# Antibody Fv recognition of a diguanylate cyclase and metal-dependent phosphohydrolase

The binder covers a surface of helices and adjoining loops, where basic and acidic side chains lie among nonpolar ones. This surface belongs to a diguanylate cyclase and metal-dependent phosphohydrolase from Bacillota, and the sequence used may be a single domain of it.

Target sequence: MLLVNLYNVAKCVLAHHEKYDGTGHPLGLKGKEIPVIARIINVADSYDVMTHDRVYKKAIKKDDAIRELKRCSGSQFDPDIVEHFIKHIK

Starting Fv: VH: QVQLQESGGDLVKPGGSLRLSCAASGFTFSSYNMNWVRQAPGKGLEWLSSIYAKLEDTNYADSVKGRFTISRDNAKNSLYLQMNSLRAEDTAVYYCAREIVGGIFSSYFDYWGQGTLVTVSS VL: QSALTQPPSASGSPGQSVTISCTGTSSDVEYLDSVSWYQQHPGKAPKLMIYEVSKRPSGVPDRFSGSKSGNTASLTVSGLQAEDEADYFCSSSLFAYPQVFGGGTKLTVL

Folding the sequences together gives this model.
């Protein structure tokens, strides 16, 4: 349960397309400059997209989605968030 | 200036083993996923294996799974491929390549080494 | 391991344009911008020419361009020069599956 005022919520929404290595948008934030909630949403949303059927793509297996999160760790994703997320979804 | 240099290619008999090395310089090696790709004489490119920068995971093509082991030593800026139970069809030039992650479902290899030749014959 | 189809050869005269196709599936080509192109001269390592369908790395001349339509990605080499004679491979990388290369196209400059 995290309480943020309207400004902090808007900042997290804008930042969840940032990549951990600083190559994302709109601000090009890098590493821990990205709000922690945005770093969590980035991982969780990507996992959700991979593990649920989409119009153009079948869901992939849990183990393959976990491997893909690990492949993108340090680039797209915060490695610490990925590690904790993986433990959580066992 | 990014540089990758493979070594360790040799002539070996079927069933033998060989360890390839790839020396990296000009970039922060520990921050990049690394890959091995091979090319049989007169043939196309075949991806073999990846090792990730973070969270110490690996991936293998079915053709080499169980026989080849990818590893890295970040302190030495080196990538390795241990090849066991070698077969004639493993004869190829072996390349190491640096991966750029474009995102989920996207990557490409922006730098390649010059390759090392492995010949497996009786 | 080749799920991407390329013509085995292509040719053109100096100064002309040539286009090399790479046909895959909707998950390999159409719905994702994941196709890359590599140039390989004889006895040399591959070199990245195009990534994410249409982007050029620094140092690659703008006469190399990439595009896609449906399940087909294309590499176009305009203003063809003798040094463009090489093999060209397309590639697609989809998440946890092995990266896939096309069979390659030998480009001849006439």
């Amino acid at each position: 349960m995290l309480l943020v005022n309207l400004y902090n919520v808007a900042k997290c929404v804008l930042a969840h397309h940032e990549k951990y290595d600083g190559t994302g948008h709109p601000l090009g934030l890098k590493g821990k400059e990205i709000p922690v909630i945005a770093r969590i949403i980035n991982v969780a949303d990507s996992y959700d997209v991979m593990t649920h059927d989409r119009v153009y793509k079948k869901a992939i297996k849990k183990d393959d989605a976990i491997r893909e999160l690990k492949r993108c760790s340090g680039s797209q994703f915060d490695p610490d968030i990925v590690e904790h997320f993986i433990k959580h979804i066992k | 200036q990014v540089q990758l240099q493979e070594s360790g290619g040799d002539l070996v008999k079927p069933g033998g083993s060989l360890r390839l090395s790839c020396a990296a310089s000009g970039f922060t090696f520990s921050s990049y996923n690394m890959n091995w790709v091979r090319q049989a004489p007169g043939k196309g490119l075949e991806w073999l294996s990846s090792i990730y920068a973070k969270l110490e995971d690996t991936n293998y093509a079915d053709s080499v799974k169980g026989r080849f082991t990818i590893s890295r030593d970040n302190a030495k800026n080196s990538l390795y491929l241990q090849m066991n139970s070698l077969r004639a069809e493993d004869t190829a030039v072996y390349y190491c390549a640096r991966e750029i992650v474009g995102g989920i479902f996207s990557s490409y290899f922006d730098y390649w080494g010059q390759g090392t030749l492995v010949t497996v014959s009786s | 391991q080749s799920a991407l189809t390329q013509p085995p050869s292509a040719s053109g005269s100096p100064g002309q344009s040539v286009t090399i196709s790479c046909t895959g599936t909707s998950s390999d080509v159409e719905y994702l911008d994941s196709v890359s192109w590599y140039q390989q001269h004889p006895g040399k390592a591959p070199k990245l020419m195009i990534y994410e369908v249409s982007k050029r790395p620094s140092g690659v001349p703008d006469r190399f361009s990439g595009s896609k339509s449906g399940n087909t990605a294309s590499l176009t080499v305009s203003g063809l020069q003798a040094e463009d004679e090489a093999d060209y491979f397309c590639s697609s990388s989809l998440f946890a599956y092995p990266q896939v290369f096309g069979g390659g196209t030998k480009l001849t400059v006439l």

Heavy- and light-chain residues carry the prefixes H: and L:, while target residues have none. Numbering is sequential along each chain and follows no antibody scheme. All structures and effects on binding are computed, not measured.

At the outset, CDR-H2 lies against R67, K70 and the S73 loop. CDR-H3 reaches M50, E68 and F77, and the light chain meets Y56, K57, I60 and D64. Each candidate adds substitutions to the running best, initially the starting Fv, and is compared with it.

## 1. H:E99T and L:F95L

H:E99T with L:F95L is predicted to be a large regression from the running best. Originally, H:E99 in CDR-H3 forms a salt bridge with R71, and L:F95 in CDR-L3 rests on K57 and I60. Threonine lacks the charge and leucine offers less surface, so either could contribute. The candidate has no reliable pose and is set aside.

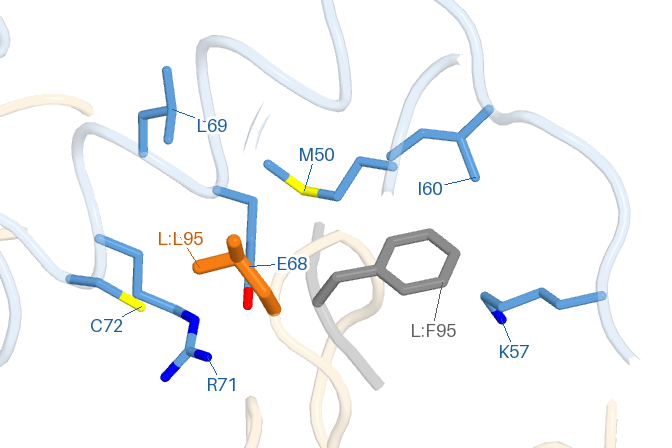
L:F95L overlaid on the earlier pose near K57 and I60, with the old side chain gray, the new one orange and target residues blue. Here and below, any dashes link polar atoms that lie close in one sampled model; only those that persist from model to model count as bonds in the text.

## 2. H:Y52R and H:D57H

If H:Y52R and H:D57H are made, the binder is expected to bind much worse. In CDR-H2, H:Y52 lies against R67, K70 and R71, while H:D57 pairs with the charge of K70. Adding a cation and removing an anion beside this basic patch plausibly causes repulsion, although no dependable pose emerges to confirm it.

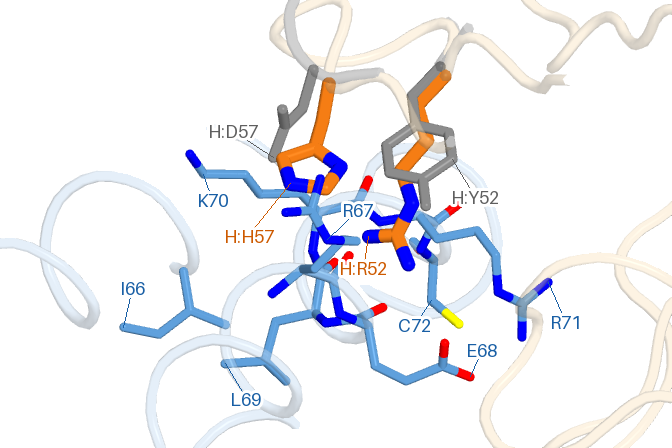
H:Y52R and H:D57H overlaid on the earlier pose, beside R67, K70 and R71.

## 3. H:N33Y and H:Y52R

H:N33Y with H:Y52R is strongly unfavorable for predicted binding. H:N33 in CDR-H1 hydrogen-bonds to the R71 backbone, a bond that a long, rigid tyrosine may be unable to reproduce. Arginine again replaces the ring facing the basic patch. The model cannot place this binder with confidence, and the starting Fv remains the running best.

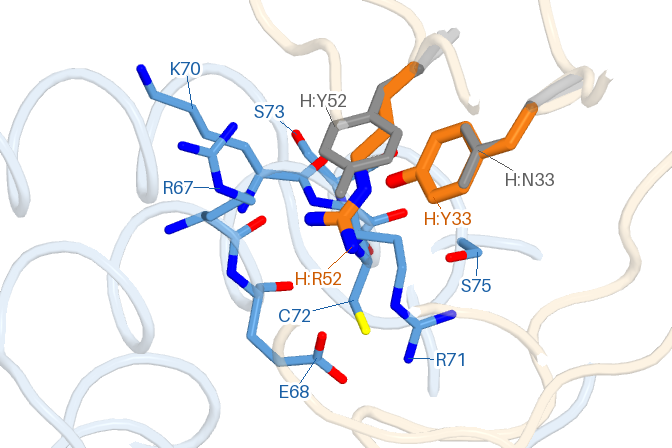
H:N33Y and H:Y52R overlaid on the earlier pose, near R67, K70 and R71.

## 4. H:K54Y and H:G102R

H:K54Y and H:G102R make the binder stick more tightly in the prediction. In CDR-H2, H:K54 contacts S73, G74 and P79. The tyrosine instead covers K70, S73 and V82, while neighboring H:L55 loses K70 and V82.

In CDR-H3, H:R102 keeps the glycine's backbone hydrogen bond to K19 and adds a bond to T23, despite bringing a like charge near K19. H:S107 also gains a hydrogen bond to R71. The new polar contacts may outweigh the repulsion, but neither substitution is isolated. Both are carried forward.

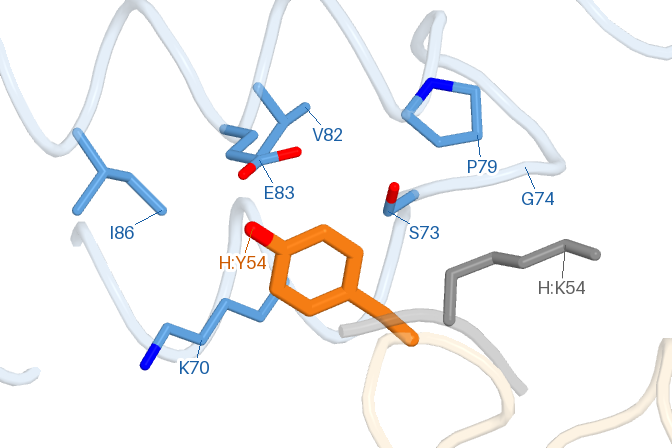
H:K54Y beside K70, S73, P79 and V82.

## 5. H:N33E and L:Y31R

H:N33E with L:Y31R is computed to fall far below the running best. The glutamate only grazes R71 and S73, losing the asparagine's backbone hydrogen bond. In CDR-L1, arginine gives up the tyrosine's packing on Y56 and finds no lasting partner, while H:Y54 loses V82. An acid near R71 is apparently not enough, perhaps because it cannot donate a hydrogen bond as an amide can.

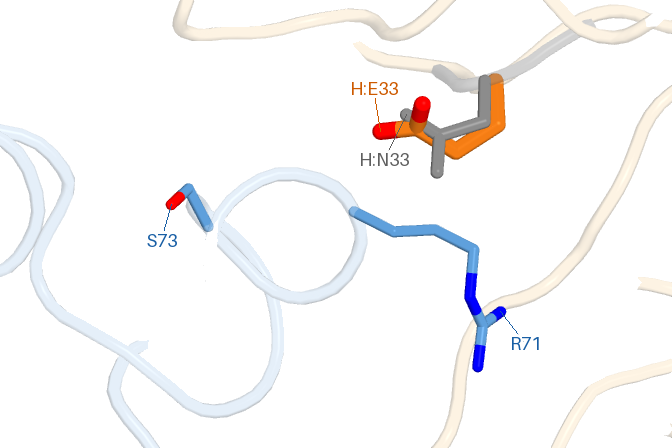
H:N33E near R71 and S73.

## 6. H:N33Y and H:S106Y

With H:N33Y and H:S106Y, the binder is predicted to bind far worse. The asparagine bonded to the R71 backbone is again replaced, along with a CDR-H3 serine that only brushes R71. Two large rings may crowd this region, but without a credible pose that remains an inference.

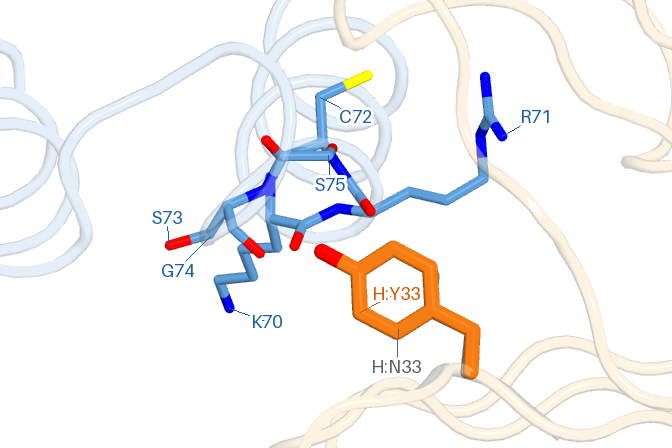
H:N33Y overlaid on the earlier pose, near R71, C72 and S73.

## 7. H:Y52R and H:I104V

H:Y52R together with H:I104V is highly unfavorable for modelled binding. H:I104 in CDR-H3 nestles among S46, M50, E68 and F77, with its backbone bonded to Q76. The shorter valine may underfill this pocket. However, no reliable pose is found, and H:Y52R has accompanied large losses without it, so the cost of valine is unknown.

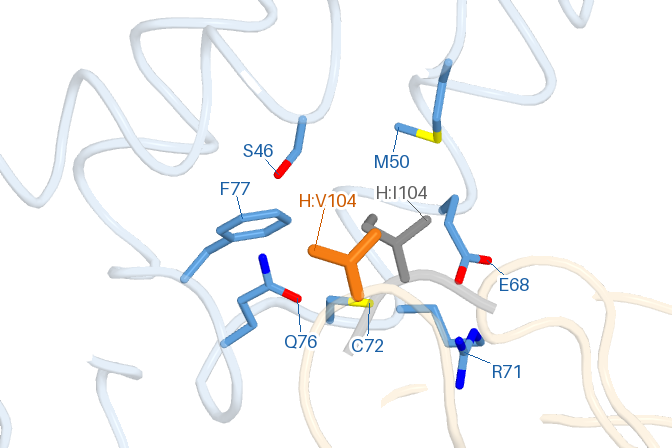
H:I104V overlaid on the earlier pose, among S46, M50, E68 and F77.

## 8. H:Y54S and H:I104M

Put simply, H:Y54S and H:I104M are predicted to make the binder stick far less tightly. Serine is too small to cover K70, S73 and V82 as the tyrosine does. Methionine stays nonpolar but is unbranched and more flexible, so it may fit the isoleucine's pocket poorly. The pose is too uncertain to test either explanation.

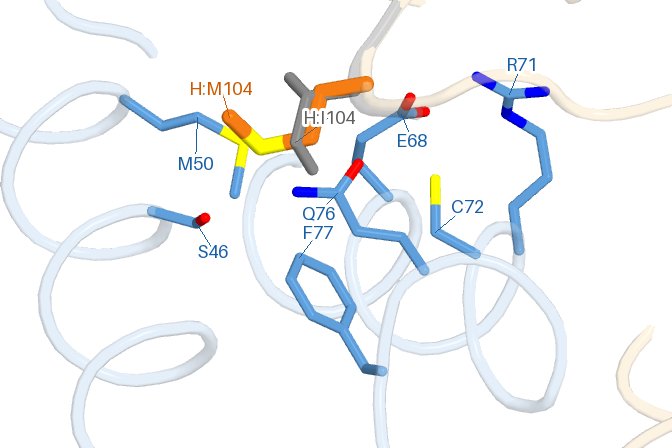
H:I104M among S46, M50, E68 and F77.

## 9. H:N33Q and L:F95Y

H:N33Q with L:F95Y is a predicted regression from the running best. Glutamine leans on R71 but loses the backbone hydrogen bond, suggesting that length matters even when the amide is kept. L:Y95 retains the phenylalanine's contact with I60 and adds packing and a hydrogen bond to D64.

Elsewhere, H:Y54 trades K70 and V82 for G74, H:L55 regains K70, and H:S107 loses its bond to R71. The gain at D64 seems not to offset the losses, and neither substitution is kept.

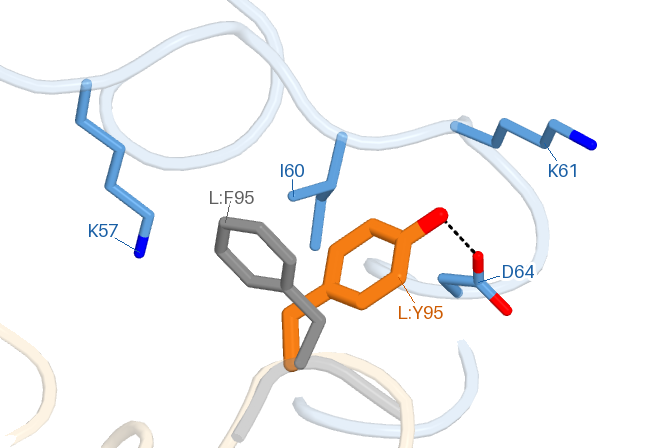
L:F95Y beside I60 and D64.

## 10. H:Y54K and L:S93F

If H:Y54K and L:S93F are made, the binder is expected to bind better. The restored lysine contacts S73 and P79, leaving K70 and V82 to H:L55, which now covers them along with S73. In CDR-L3, a serine with no steady partner becomes a phenylalanine lying against R71, while L:F95 loses I60.

An aromatic face suits the flat, charged end of arginine, which may explain part of the gain. Since improvements have come with both lysine and tyrosine at H:54, neither is shown to be superior. This candidate becomes the running best.

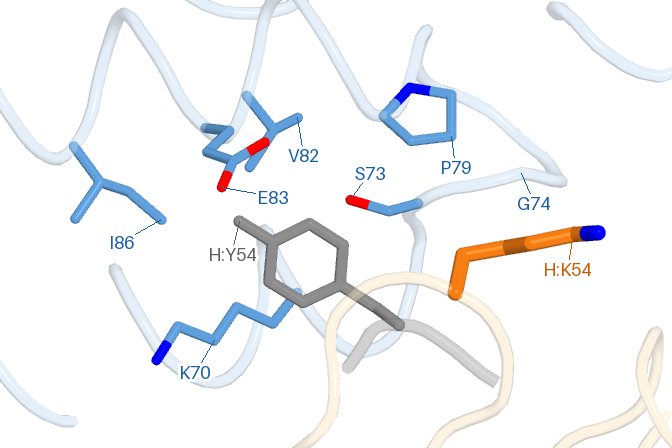
H:Y54K near K70, S73, P79 and V82.

## 11. H:Y52L and H:S107T

H:Y52L with H:S107T is strongly unfavorable for computed binding, and no trustworthy pose results. Leucine adds no charge, so the loss of the broad ring against R67, K70 and R71 may matter in itself. Threonine keeps a hydroxyl, but its extra methyl could disturb the hydrogen bond from H:S107 to R71.

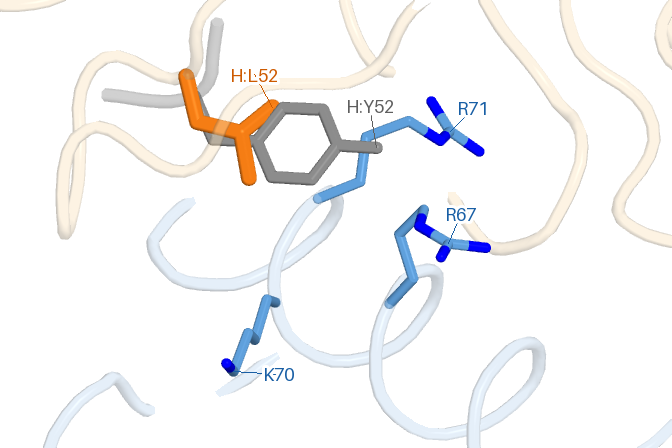
H:Y52L overlaid on the earlier pose, beside R67, K70 and R71.

## 12. L:V29P and L:A96L

L:V29P and L:A96L make the binder hold the target more tightly in the model. Neither old side chain has a persistent contact in the running best. Proline in CDR-L1 now meets Y56, and leucine in CDR-L3 reaches I60 and D64. L:D28 also settles against Y56 and K57, forming a salt bridge with the latter.

In exchange, L:S27 and L:Y31 lose their contacts with Y56, and H:S107 its bond to R71. Proline may reshape its loop while leucine supplies nonpolar reach that alanine lacks. Both are carried forward.

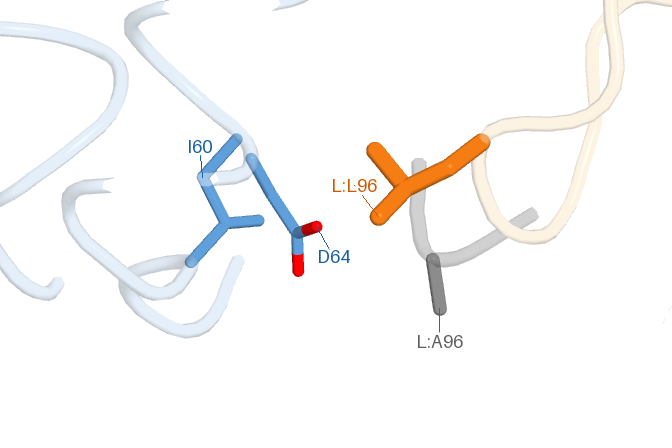
L:A96L beside I60 and D64, with the old binder overlaid on the new pose.

## 13. H:N33E and H:E99D

H:N33E with H:E99D is predicted to be a steep regression from the running best. Both original residues engage R71, H:N33 at its backbone and H:E99 at its charge. Aspartate remains acidic but may be too short for the salt bridge, while glutamate at H:33 has already failed to keep the backbone bond. The binder's placement is unresolved, so the causes cannot be separated.

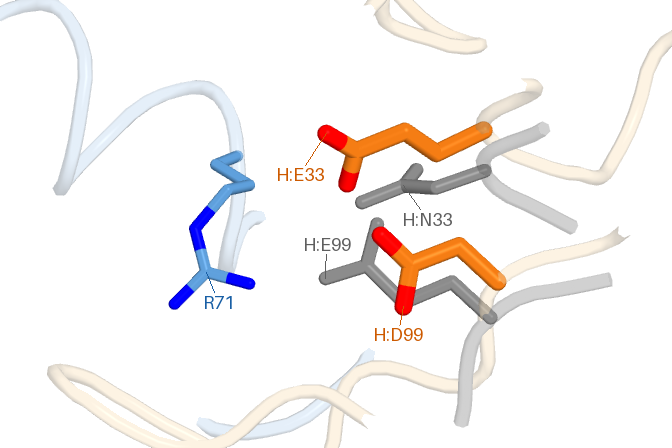
H:N33E and H:E99D near R71.

## 14. H:R102G and L:L96H

Given H:R102G and L:L96H, the binder is expected to bind worse. Glycine keeps the backbone bond to K19 and removes the like charge, so the contacts at H:102 do not explain the decline. Histidine retains D64 but loses I60, plausibly a better partner for leucine.

H:S106 gains a backbone bond to R71, but H:T58 loses one to R67, and L:D28 no longer packs against Y56 and K57. The running best is unchanged.

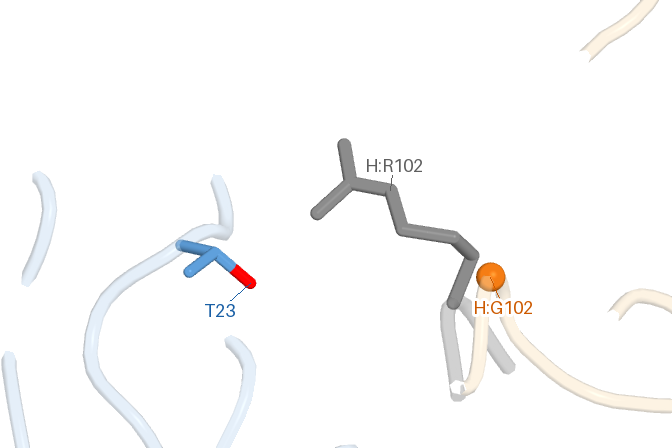
H:R102G near T23.

## 15. H:V101N and L:E30W

H:V101N with L:E30W is unfavorable for predicted binding. In CDR-H3, asparagine exchanges the valine's packing on C72 and S75 for contact with R71 and a hydrogen bond to S75. In CDR-L1, tryptophan forfeits the glutamate's salt bridge to K57 and finds no stable partner. L:D28 also loses Y56 and K57, including its own salt bridge. Stripping the acids from K57 is a plausible cause, though the loss of valine may contribute.

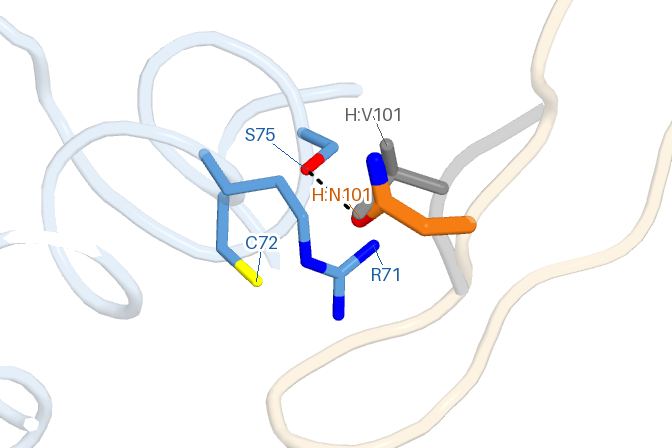
H:V101N beside R71, C72 and S75.

## 16. H:D57Y and H:E99Y

H:D57Y and H:E99Y are predicted to make the binder stick much less tightly. They replace the acids paired with K70 and R71, respectively, with bulky neutral rings. No convincing pose is obtained, which suggests that aromatic surface cannot stand in for both salt bridges.

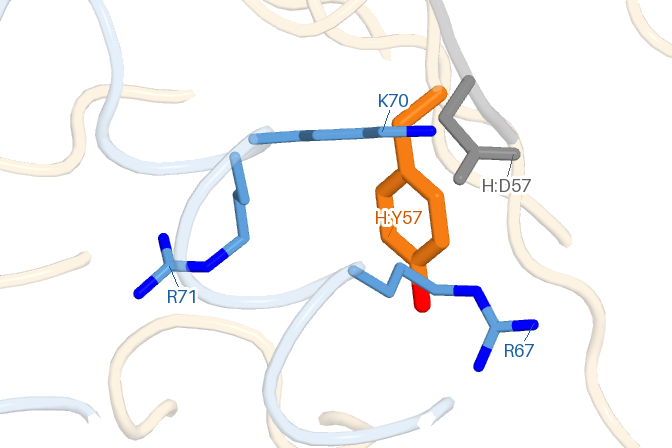
H:D57Y overlaid on the earlier pose, near R67, K70 and R71.

## The best design

Candidate 12 is the best overall, with a confidently modelled interface and predicted binding far better than at the start. It carries H:G102R, L:V29P, L:S93F and L:A96L, while H:54 has returned to lysine.

Final Fv: VH: QVQLQESGGDLVKPGGSLRLSCAASGFTFSSYNMNWVRQAPGKGLEWLSSIYAKLEDTNYADSVKGRFTISRDNAKNSLYLQMNSLRAEDTAVYYCAREIVRGIFSSYFDYWGQGTLVTVSS VL: QSALTQPPSASGSPGQSVTISCTGTSSDPEYLDSVSWYQQHPGKAPKLMIYEVSKRPSGVPDRFSGSKSGNTASLTVSGLQAEDEADYFCSSFLFLYPQVFGGGTKLTVL

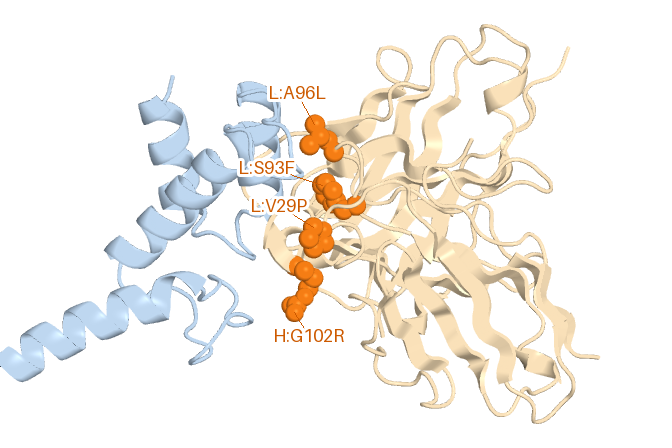
The final complex, with the target pale blue, the binder pale orange and side chains that differ from the start as orange spheres.

## What the target asks of a binder

Because substitutions come in pairs, preferences at single positions remain inferences. The predictions favor surrounding the basic patch of R67, K70 and R71 with acids and aromatic rings. H:D57 and H:E99 supply the salt bridges, H:Y52 and L:F93 the rings, and the short amide of H:N33 a bond to the R71 backbone.

Nonpolar side chains are favored around this patch. H:I104 and H:F105 cover M50 and E68, with the isoleucine reaching F77. H:V101 meets C72, H:L55 meets V82, and L:L96 meets I60. The favored CDR-L1 sets proline against Y56 and the acids L:D28 and L:E30 against K57. H:54 tolerates lysine or tyrosine, and H:102 bonds to K19 through its backbone as either glycine or arginine.

The predictions argue against lengthening H:N33, replacing the ring of H:Y52, reshaping H:I104, or removing or shortening the acids that face the target's basic residues. A new hydrogen bond does not rescue candidates that give up these established contacts.